Client: The target is a PemK/MazF family toxin from a type II toxin-antitoxin system of Acidobacteriota.

Target sequence: MASNPCTPNVAPRRGEIWTAYLEPGAKQRHWVLIVSLDARNLSGHAFTVLAVPFASRIAEAPSTLVLPPGETGLPGVSCLRGHFIMTLPKSQLIERTPRSLSASRMREVSAAIRRSFDPEAP

Starting nanobody: QVQLQESGGGLVQAGGSLRLSCAASGTDFSDISMGWYRQAPGKERELVAGISVGGTTNYADSVKSRFTISRDNAKNTVYLQMNSLKPEDTAVYYCAAQDSRNPGKLYWGQGTQVTVSS

This is the structural model for those sequences.
């Protein structure tokens, strides 16, 4: 069986909000949304997830979703920019937060990500 | 570096009230969002109430209408008024500040125990 050198105590799931280091050697924890499929998230053979880091500054764009204060478990506004989707090593995930986005929010997230690269997205 | 000091916890009977205070230092208080979190034994720490830079508030469903968060920017202080307390509200309550430059980072106080007896 392939081993993950550094995996969290619990596997991430799509729609969960986690803290993570966004770069090797980073000192700052960032809130990220897990957007990869659970087939990847739960696999012992896949060492990465796809994630979108939250930002506190609002930007209005078709690929951006603004979440009201508190929805992500942060007390202020959370801004999700679909074009900031990144491959993130599972070993850089630190901690699951208690909040997850609803199924309807995750459909909006998928639409925002699609708008960042797909000229035919509605 | 942001430093937070909670006060106002204690023991109270069900149906009673408490007011928690959190004094902040080491930052421009007007530029940060503040929250109260709670953690009961065996449970994850959860956001109970938040107040944004602009004063917009938000609440967990379990405390809505009973708890009120407010801020006094002149005193660098955030408050949590807790009314109609229930035994389920028993937890350690933490003040948190959301770093505007590092949005995924929260600064935490030491926590204050709230115990609601039946």
């Amino acid at each position: 069986m392939a081993s993950n050198p550094c995996t969290p105590n619990v596997a991430p799931r799509r729609g969960e909000i986690w803290t993570a280091y966004l770069e090797p050697g980073a000192k700052q924890r960032h809130w990220v949304l897990i957007v990869s499929l659970d087939a990847r998230n739960l696999s012992g053979h896949a060492f990465t997830v796809l994630a979108v880091p939250f930002a506190s500054r609002i930007a209005e764009a078709p690929s951006t979703l603004v979440l009201p204060p508190g929805e992500t478990g942060l007390p202020g506004v959370s801004c999700l920019r679909g074009h900031f989707i990144m491959t993130l090593p599972k070993s850089q995930l630190i901690e699951r937060t208690p909040r997850s986005l609803s199924a309807s929010r995750m459909r909006e997230v998928s639409a925002a990500i699609r708008r960042s690269f797909d000229p035919e997205a509605p | 570096q942001v430093q937070l000091q909670e006060s106002g916890g204690g023991l109270v009977q069900a149906g009673g009230s408490l007011r928690l205070s959190c004094a902040a230092s080491g930052t421009d208080f007007s530029d940060i969002s503040m929250g109260w979190y709670r953690q009961a034994p065996g449970k994850e720490r959860e956001l109970v109430a938040g107040i944004s830079v602009g004063g917009t508030t938000n609440y967990a469903d379990s405390v809505k209408s009973r708890f009120t968060i407010s801020r006094d920017n002149a005193k660098n202080t955030v408050y949590l008024q807790m009314n109609s307390l229930k035994p389920e509200d028993t937890a350690v309550y933490y003040c948190a500040a959301q770093d505007s430059r590092n949005p995924g980072k929260l600064y935490w106080g030491q926590g204050t125990q709230v115990t609601v007896s039946s």

Consultant: All structures and binding effects here are computed predictions, untested by experiment.

Client: Numbering each chain sequentially, what happens with alanine in place of the binder's Met34 and lysine in place of Ile51?

Consultant: The pair is predicted to destabilize the complex. The original residues, in CDR1 and CDR2, only graze target Pro75, and the variant has no reliable pose. They may support the nanobody's own fold.

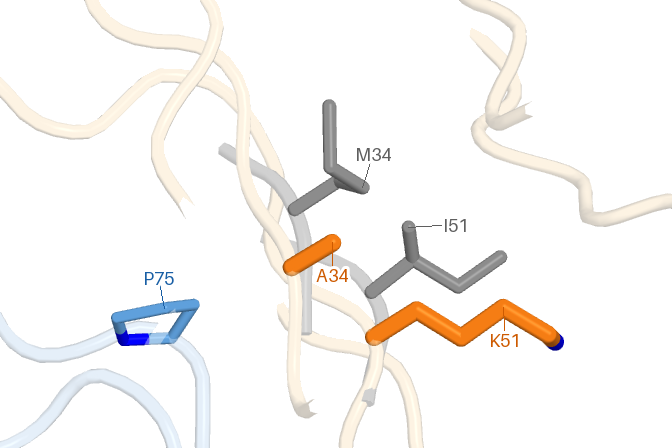
Ala34 and Lys51 near target Pro75, with old side chains gray, new ones orange and target residues blue. In every panel, a dashed line is a polar contact in that particular model; the description keeps to bonds found in a majority of the models.

Client: And asparagine in place of Gln98, with methionine in place of Gly104?

Consultant: That is far inferior by the score. In CDR3, Gln98 rests on target Pro75 and hydrogen-bonds to the Gly76 backbone, while Gly104 skims target Arg29 through Trp31. Lost reach or added bulk could be responsible, but the new contacts are uncertain.

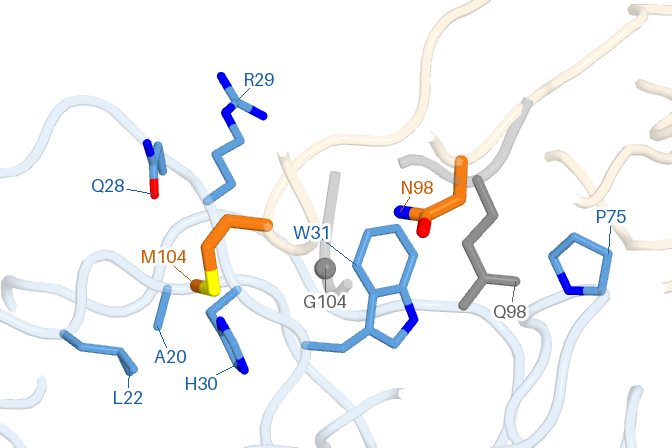
Asn98 and Met104 overlaid on the parent's pose, near target Arg29, Trp31 and Pro75.

Client: What about arginine in place of Gly35 and alanine in place of Gly104?

Consultant: They are predicted to destabilize the complex greatly, leaving no dependable pose. Gly35 in CDR1 lies beside target Pro75, where arginine may not fit.

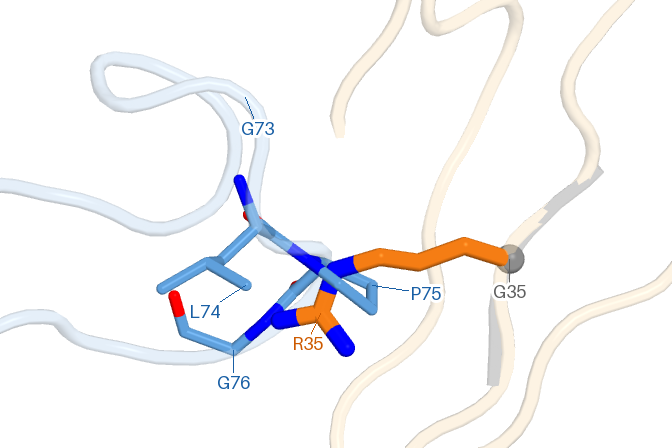
Arg35 overlaid on the parent's pose, beside target Gly73 through Gly76.

Client: Suppose arginine in place of Gly35 comes with phenylalanine in place of Ser100?

Consultant: Again it is far inferior by the score, with no clear placement. Ser100 in CDR3 bonds to target Ser56 through its backbone, which a ring would not obviously help. Arg35 is the shared suspect, though never tried alone.

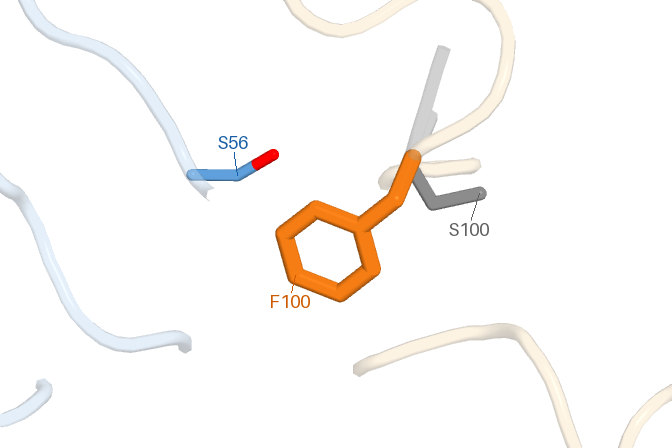
Phe100 overlaid on the parent's pose, near target Ser56.

Client: How about aspartate in place of Gly35 and valine in place of Pro103?

Consultant: Strong destabilization is predicted. Pro103 in CDR3 leans on target Ala55, and valine's contacts cannot be assigned. Burying a charge beside target Pro75 could be costly.

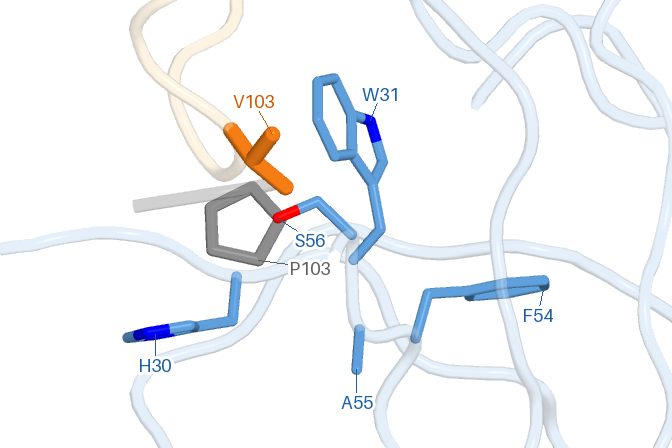
Val103 with target Phe54, Ala55 and Ser56.

Client: And serine in place of Gly50, with phenylalanine in place of Leu106?

Consultant: By the score, this is far inferior, so the starting design remains the parent. Gly50 in CDR2 brushes target Pro75, and Leu106 in CDR3 nestles against target Trp31 and Leu74. Both mutations add volume, but without a trustworthy pose, crowding is a guess.

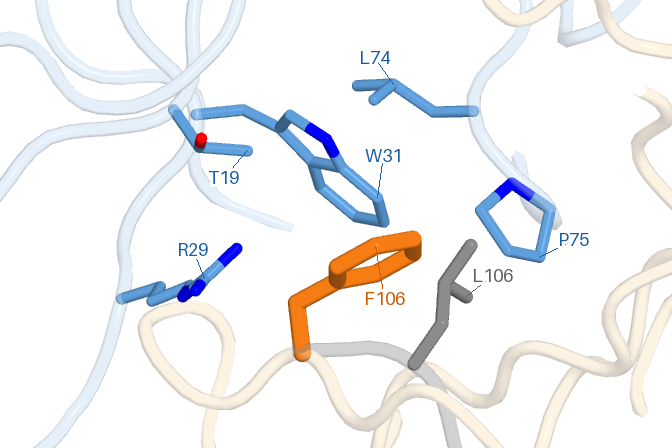
Phe106 with target Trp31, Leu74 and Pro75.

Client: What comes of valine in place of Ile51 and leucine in place of Pro103?

Consultant: They are predicted to stabilize the complex greatly, and this becomes the parent. Val51 stays marginal to target Pro75. Where proline only leaned on target Ala55, Leu103 forms backbone hydrogen bonds with Ala55 and Ser56 and lies against Ser56, Arg57 and Ile58. Binder Asn102 also gains a backbone bond with target Ser56. Replacing proline frees an amide hydrogen and relaxes the loop, a plausible explanation, although neither mutation is isolated.

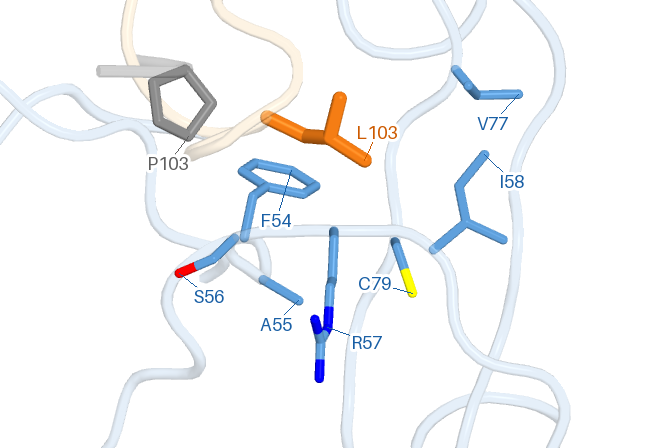
Leu103 with target Ala55, Ser56, Arg57 and Ile58.

Client: Then isoleucine in place of Val51, with phenylalanine in place of Leu106?

Consultant: This round is inferior by the score. Ile51 gains a backbone bond with target Pro75, and Phe106 gains one with target Arg29 while keeping Trp31 and Leu74. However, binder Gln98 loses its hold on target Pro75 and Gly76, which may outweigh those gains.

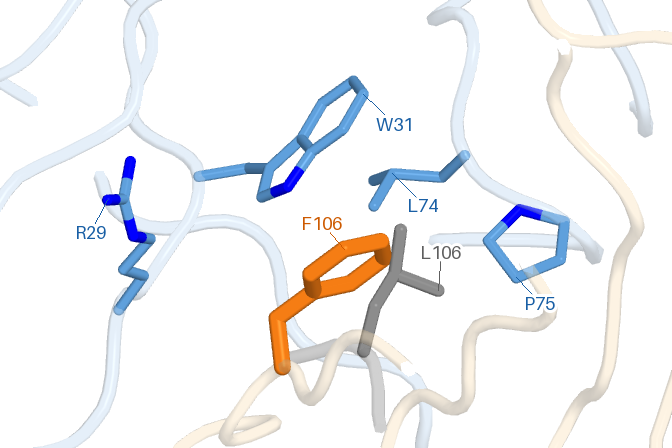
Phe106 among target Arg29, Trp31, Leu74 and Pro75.

Client: What about leucine in place of Gln98 and phenylalanine in place of Tyr107?

Consultant: The prediction is a greatly destabilized complex, with no settled pose. Leucine cannot reproduce glutamine's side-chain bonds to the backbone of target Gly76 and Val77. Tyr107 in CDR3 has no steady target contact, so its part is unexplained.

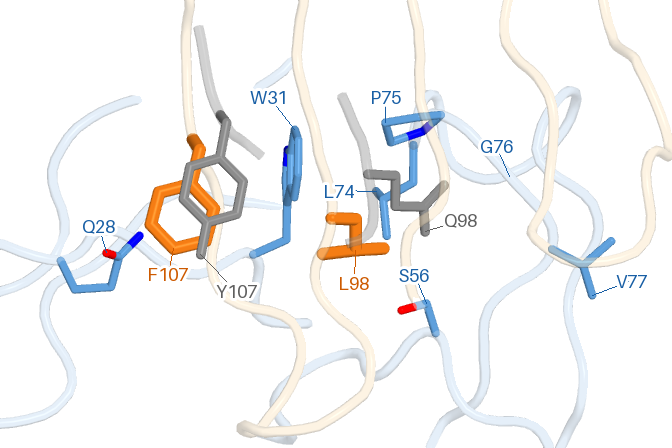
Leu98 and Phe107 with target Gln28, Pro75, Gly76 and Val77.

Client: And phenylalanine in place of Ser52, with isoleucine in place of Leu103?

Consultant: It comes out far inferior by the score and cannot be placed reliably. Ser52 in CDR2 touches target Pro69, where a ring might crowd. Isoleucine branches near the backbone and might disturb the pairing with target Ala55 and Ser56.

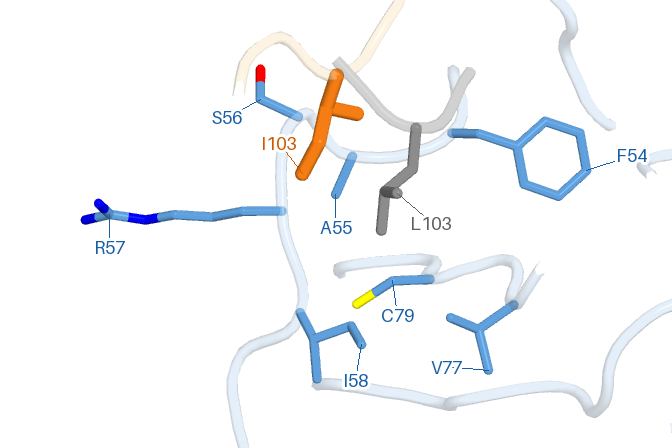
Ile103 overlaid on the parent's pose, near target Ala55 through Ile58.

Client: How do tyrosine in place of Gly50 and tryptophan in place of Asn58 fare?

Consultant: They are predicted to destabilize the complex severely, and the pose is unresolved. Asn58 in CDR2 hydrogen-bonds to the backbone of target Pro75. Two large rings probably sacrifice that bond and the proline's space.

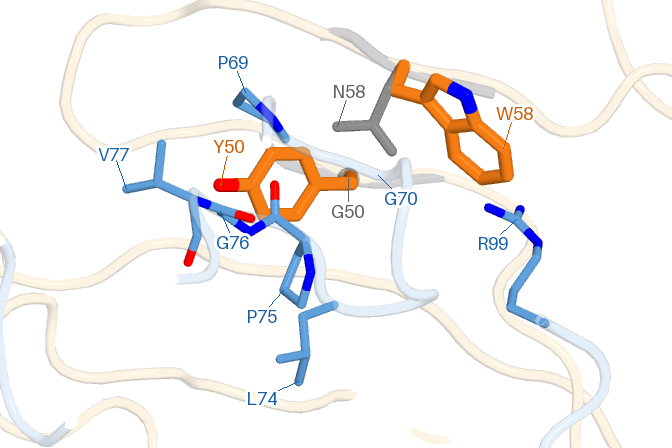
Tyr50 and Trp58 overlaid on the parent's pose, near target Pro69 and Pro75.

Client: And methionine in place of Gly35, with serine in place of Gln98?

Consultant: Far inferior by the score, with no credible pose. Methionine may intrude on target Pro75, while serine is probably too short to reach target Gly76 and Val77.

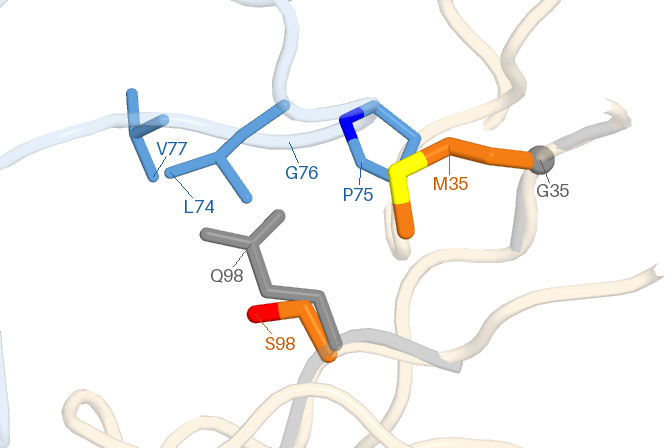
Met35 and Ser98 overlaid on the parent's pose, beside target Leu74 through Val77.

Client: What about leucine in place of Gln98 with phenylalanine in place of Leu106?

Consultant: This pair is predicted to stabilize the complex and is carried forward. The pose shifts. Leu98 trades glutamine's contacts for packing against target Ala55, Ser56 and Leu74, plus a backbone bond to Ser56. Phe106 keeps target Trp31, Leu74 and Pro75, and its backbone bonds to Gln28 and Arg29. Binder Val51 and Ser52 gain bonds to target Pro75 and Val77, while binder Asn102 and Leu103 lose theirs to Ser56.

Each mutation fared poorly with other partners. They may need each other to fit this hydrophobic patch, or those partners may have caused the harm.

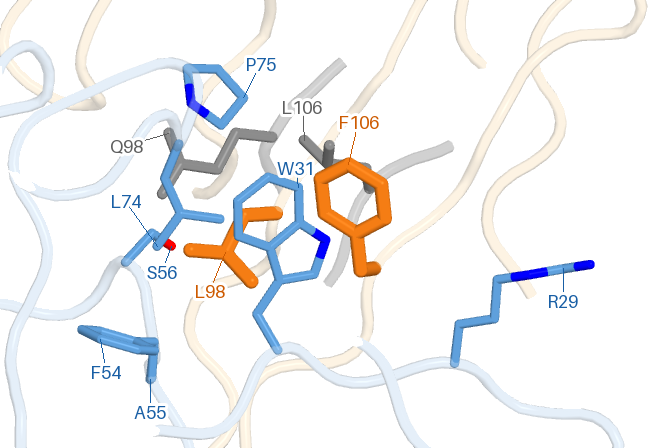
Leu98 and Phe106 with target Trp31, Ala55, Ser56 and Leu74.

Client: And asparagine in place of Ser33, with leucine in place of Tyr107?

Consultant: The variant is far inferior by the score. In CDR1, Asn33 presses against target Ser56, Pro75 and Gly76, which serine only skimmed, and bonds to Val77. Leu107 keeps tyrosine's contact with target Gln28. Yet binder Leu98, Asp99 and Gly104 lose contacts with target Ala55, Ser56 and His30, respectively, suggesting that CDR3 is displaced.

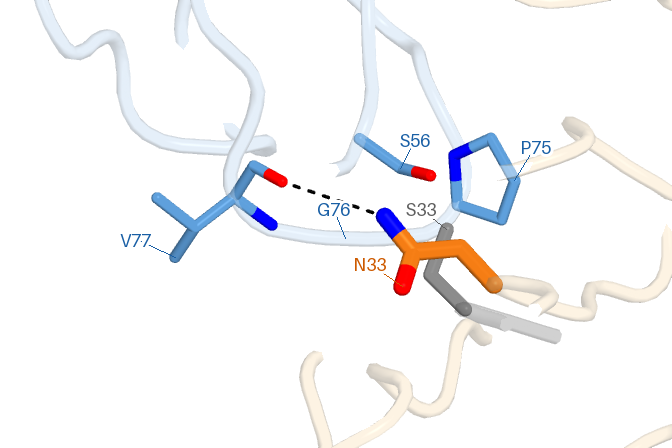
Asn33 with target Ser56, Pro75, Gly76 and Val77.

Client: What follows from serine in place of Ile32 and aspartate in place of Asn102?

Consultant: The result is superior by the score and becomes the parent. Like their predecessors, Ser32 in CDR1 grazes target Ser56 and Asp102 in CDR3 rests on target Phe84. Binder Asp31 gains a backbone bond to Ser56. A negative charge might suit nearby target arginines, but the contacts do not settle the cause.

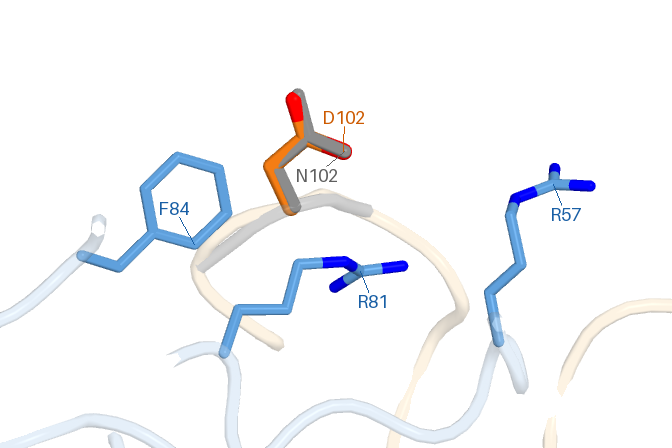
Asp102 with target Arg57, Arg81 and Phe84.

Client: And tyrosine in place of Ser33, with asparagine in place of Leu103?

Consultant: These are predicted to destabilize the complex greatly, with no reliable pose. In this parent, Leu103 sits among target Leu22, Pro53, Phe84 and Met86, a greasy pocket unlikely to suit asparagine. Tyrosine may also crowd target Pro75, which Ser33 touches.

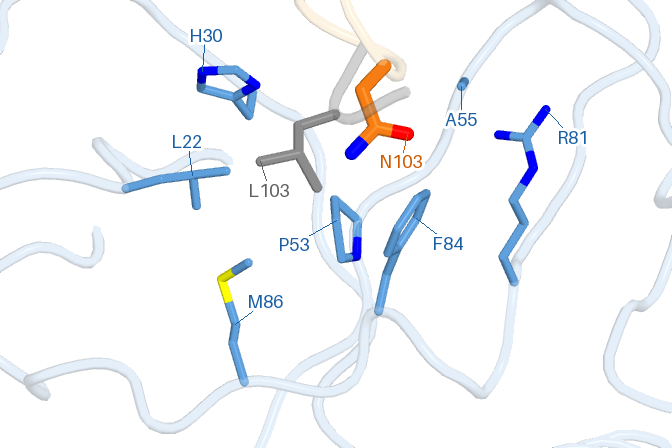
Asn103 overlaid on the parent's pose, among target Leu22, Pro53, Phe84 and Met86.

Client: Which design is best overall?

Consultant: The one carrying Ser32, Val51, Leu98, Asp102, Leu103 and Phe106. It is far superior to the start by the score, with a confidently predicted interface.

Its sequence: QVQLQESGGGLVQAGGSLRLSCAASGTDFSDSSMGWYRQAPGKERELVAGVSVGGTTNYADSVKSRFTISRDNAKNTVYLQMNSLKPEDTAVYYCAALDSRDLGKFYWGQGTQVTVSS

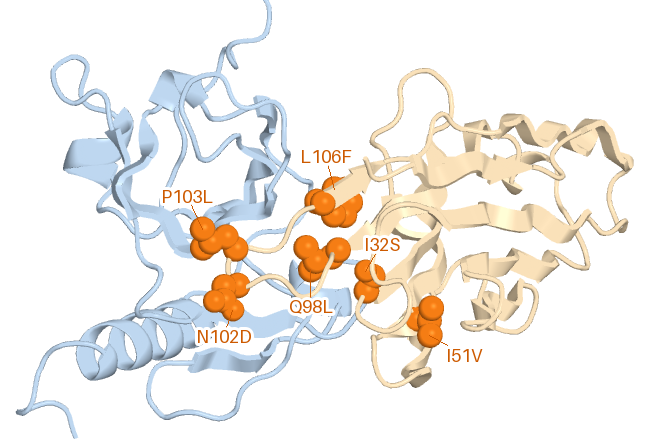
The final complex, with the target pale blue, the binder pale orange and mutated side chains as orange spheres.

Client: So what does this target want from a binder?

Consultant: The predictions favor three hydrophobic side chains in CDR3: Leu103 in the pocket by target Phe84 and Met86, and Leu98 together with Phe106 across target Ala55, Leu74 and Trp31. That loop's backbone should remain available to bond with target Gln28, Arg29, His30 and Ser56. Nearby, binder Asp31 makes a salt bridge with target Arg57.

They also favor room around target Pro75, with small residues at binder positions 33, 35 and 50. Framework Tyr37 and Leu47 meet that target loop, and polar Ser52 and Asn58 bond to its backbone. They disfavor bulk around Pro75, and proline or a polar residue at binder position 103. Because every mutation came with a partner, these individual preferences remain inferences.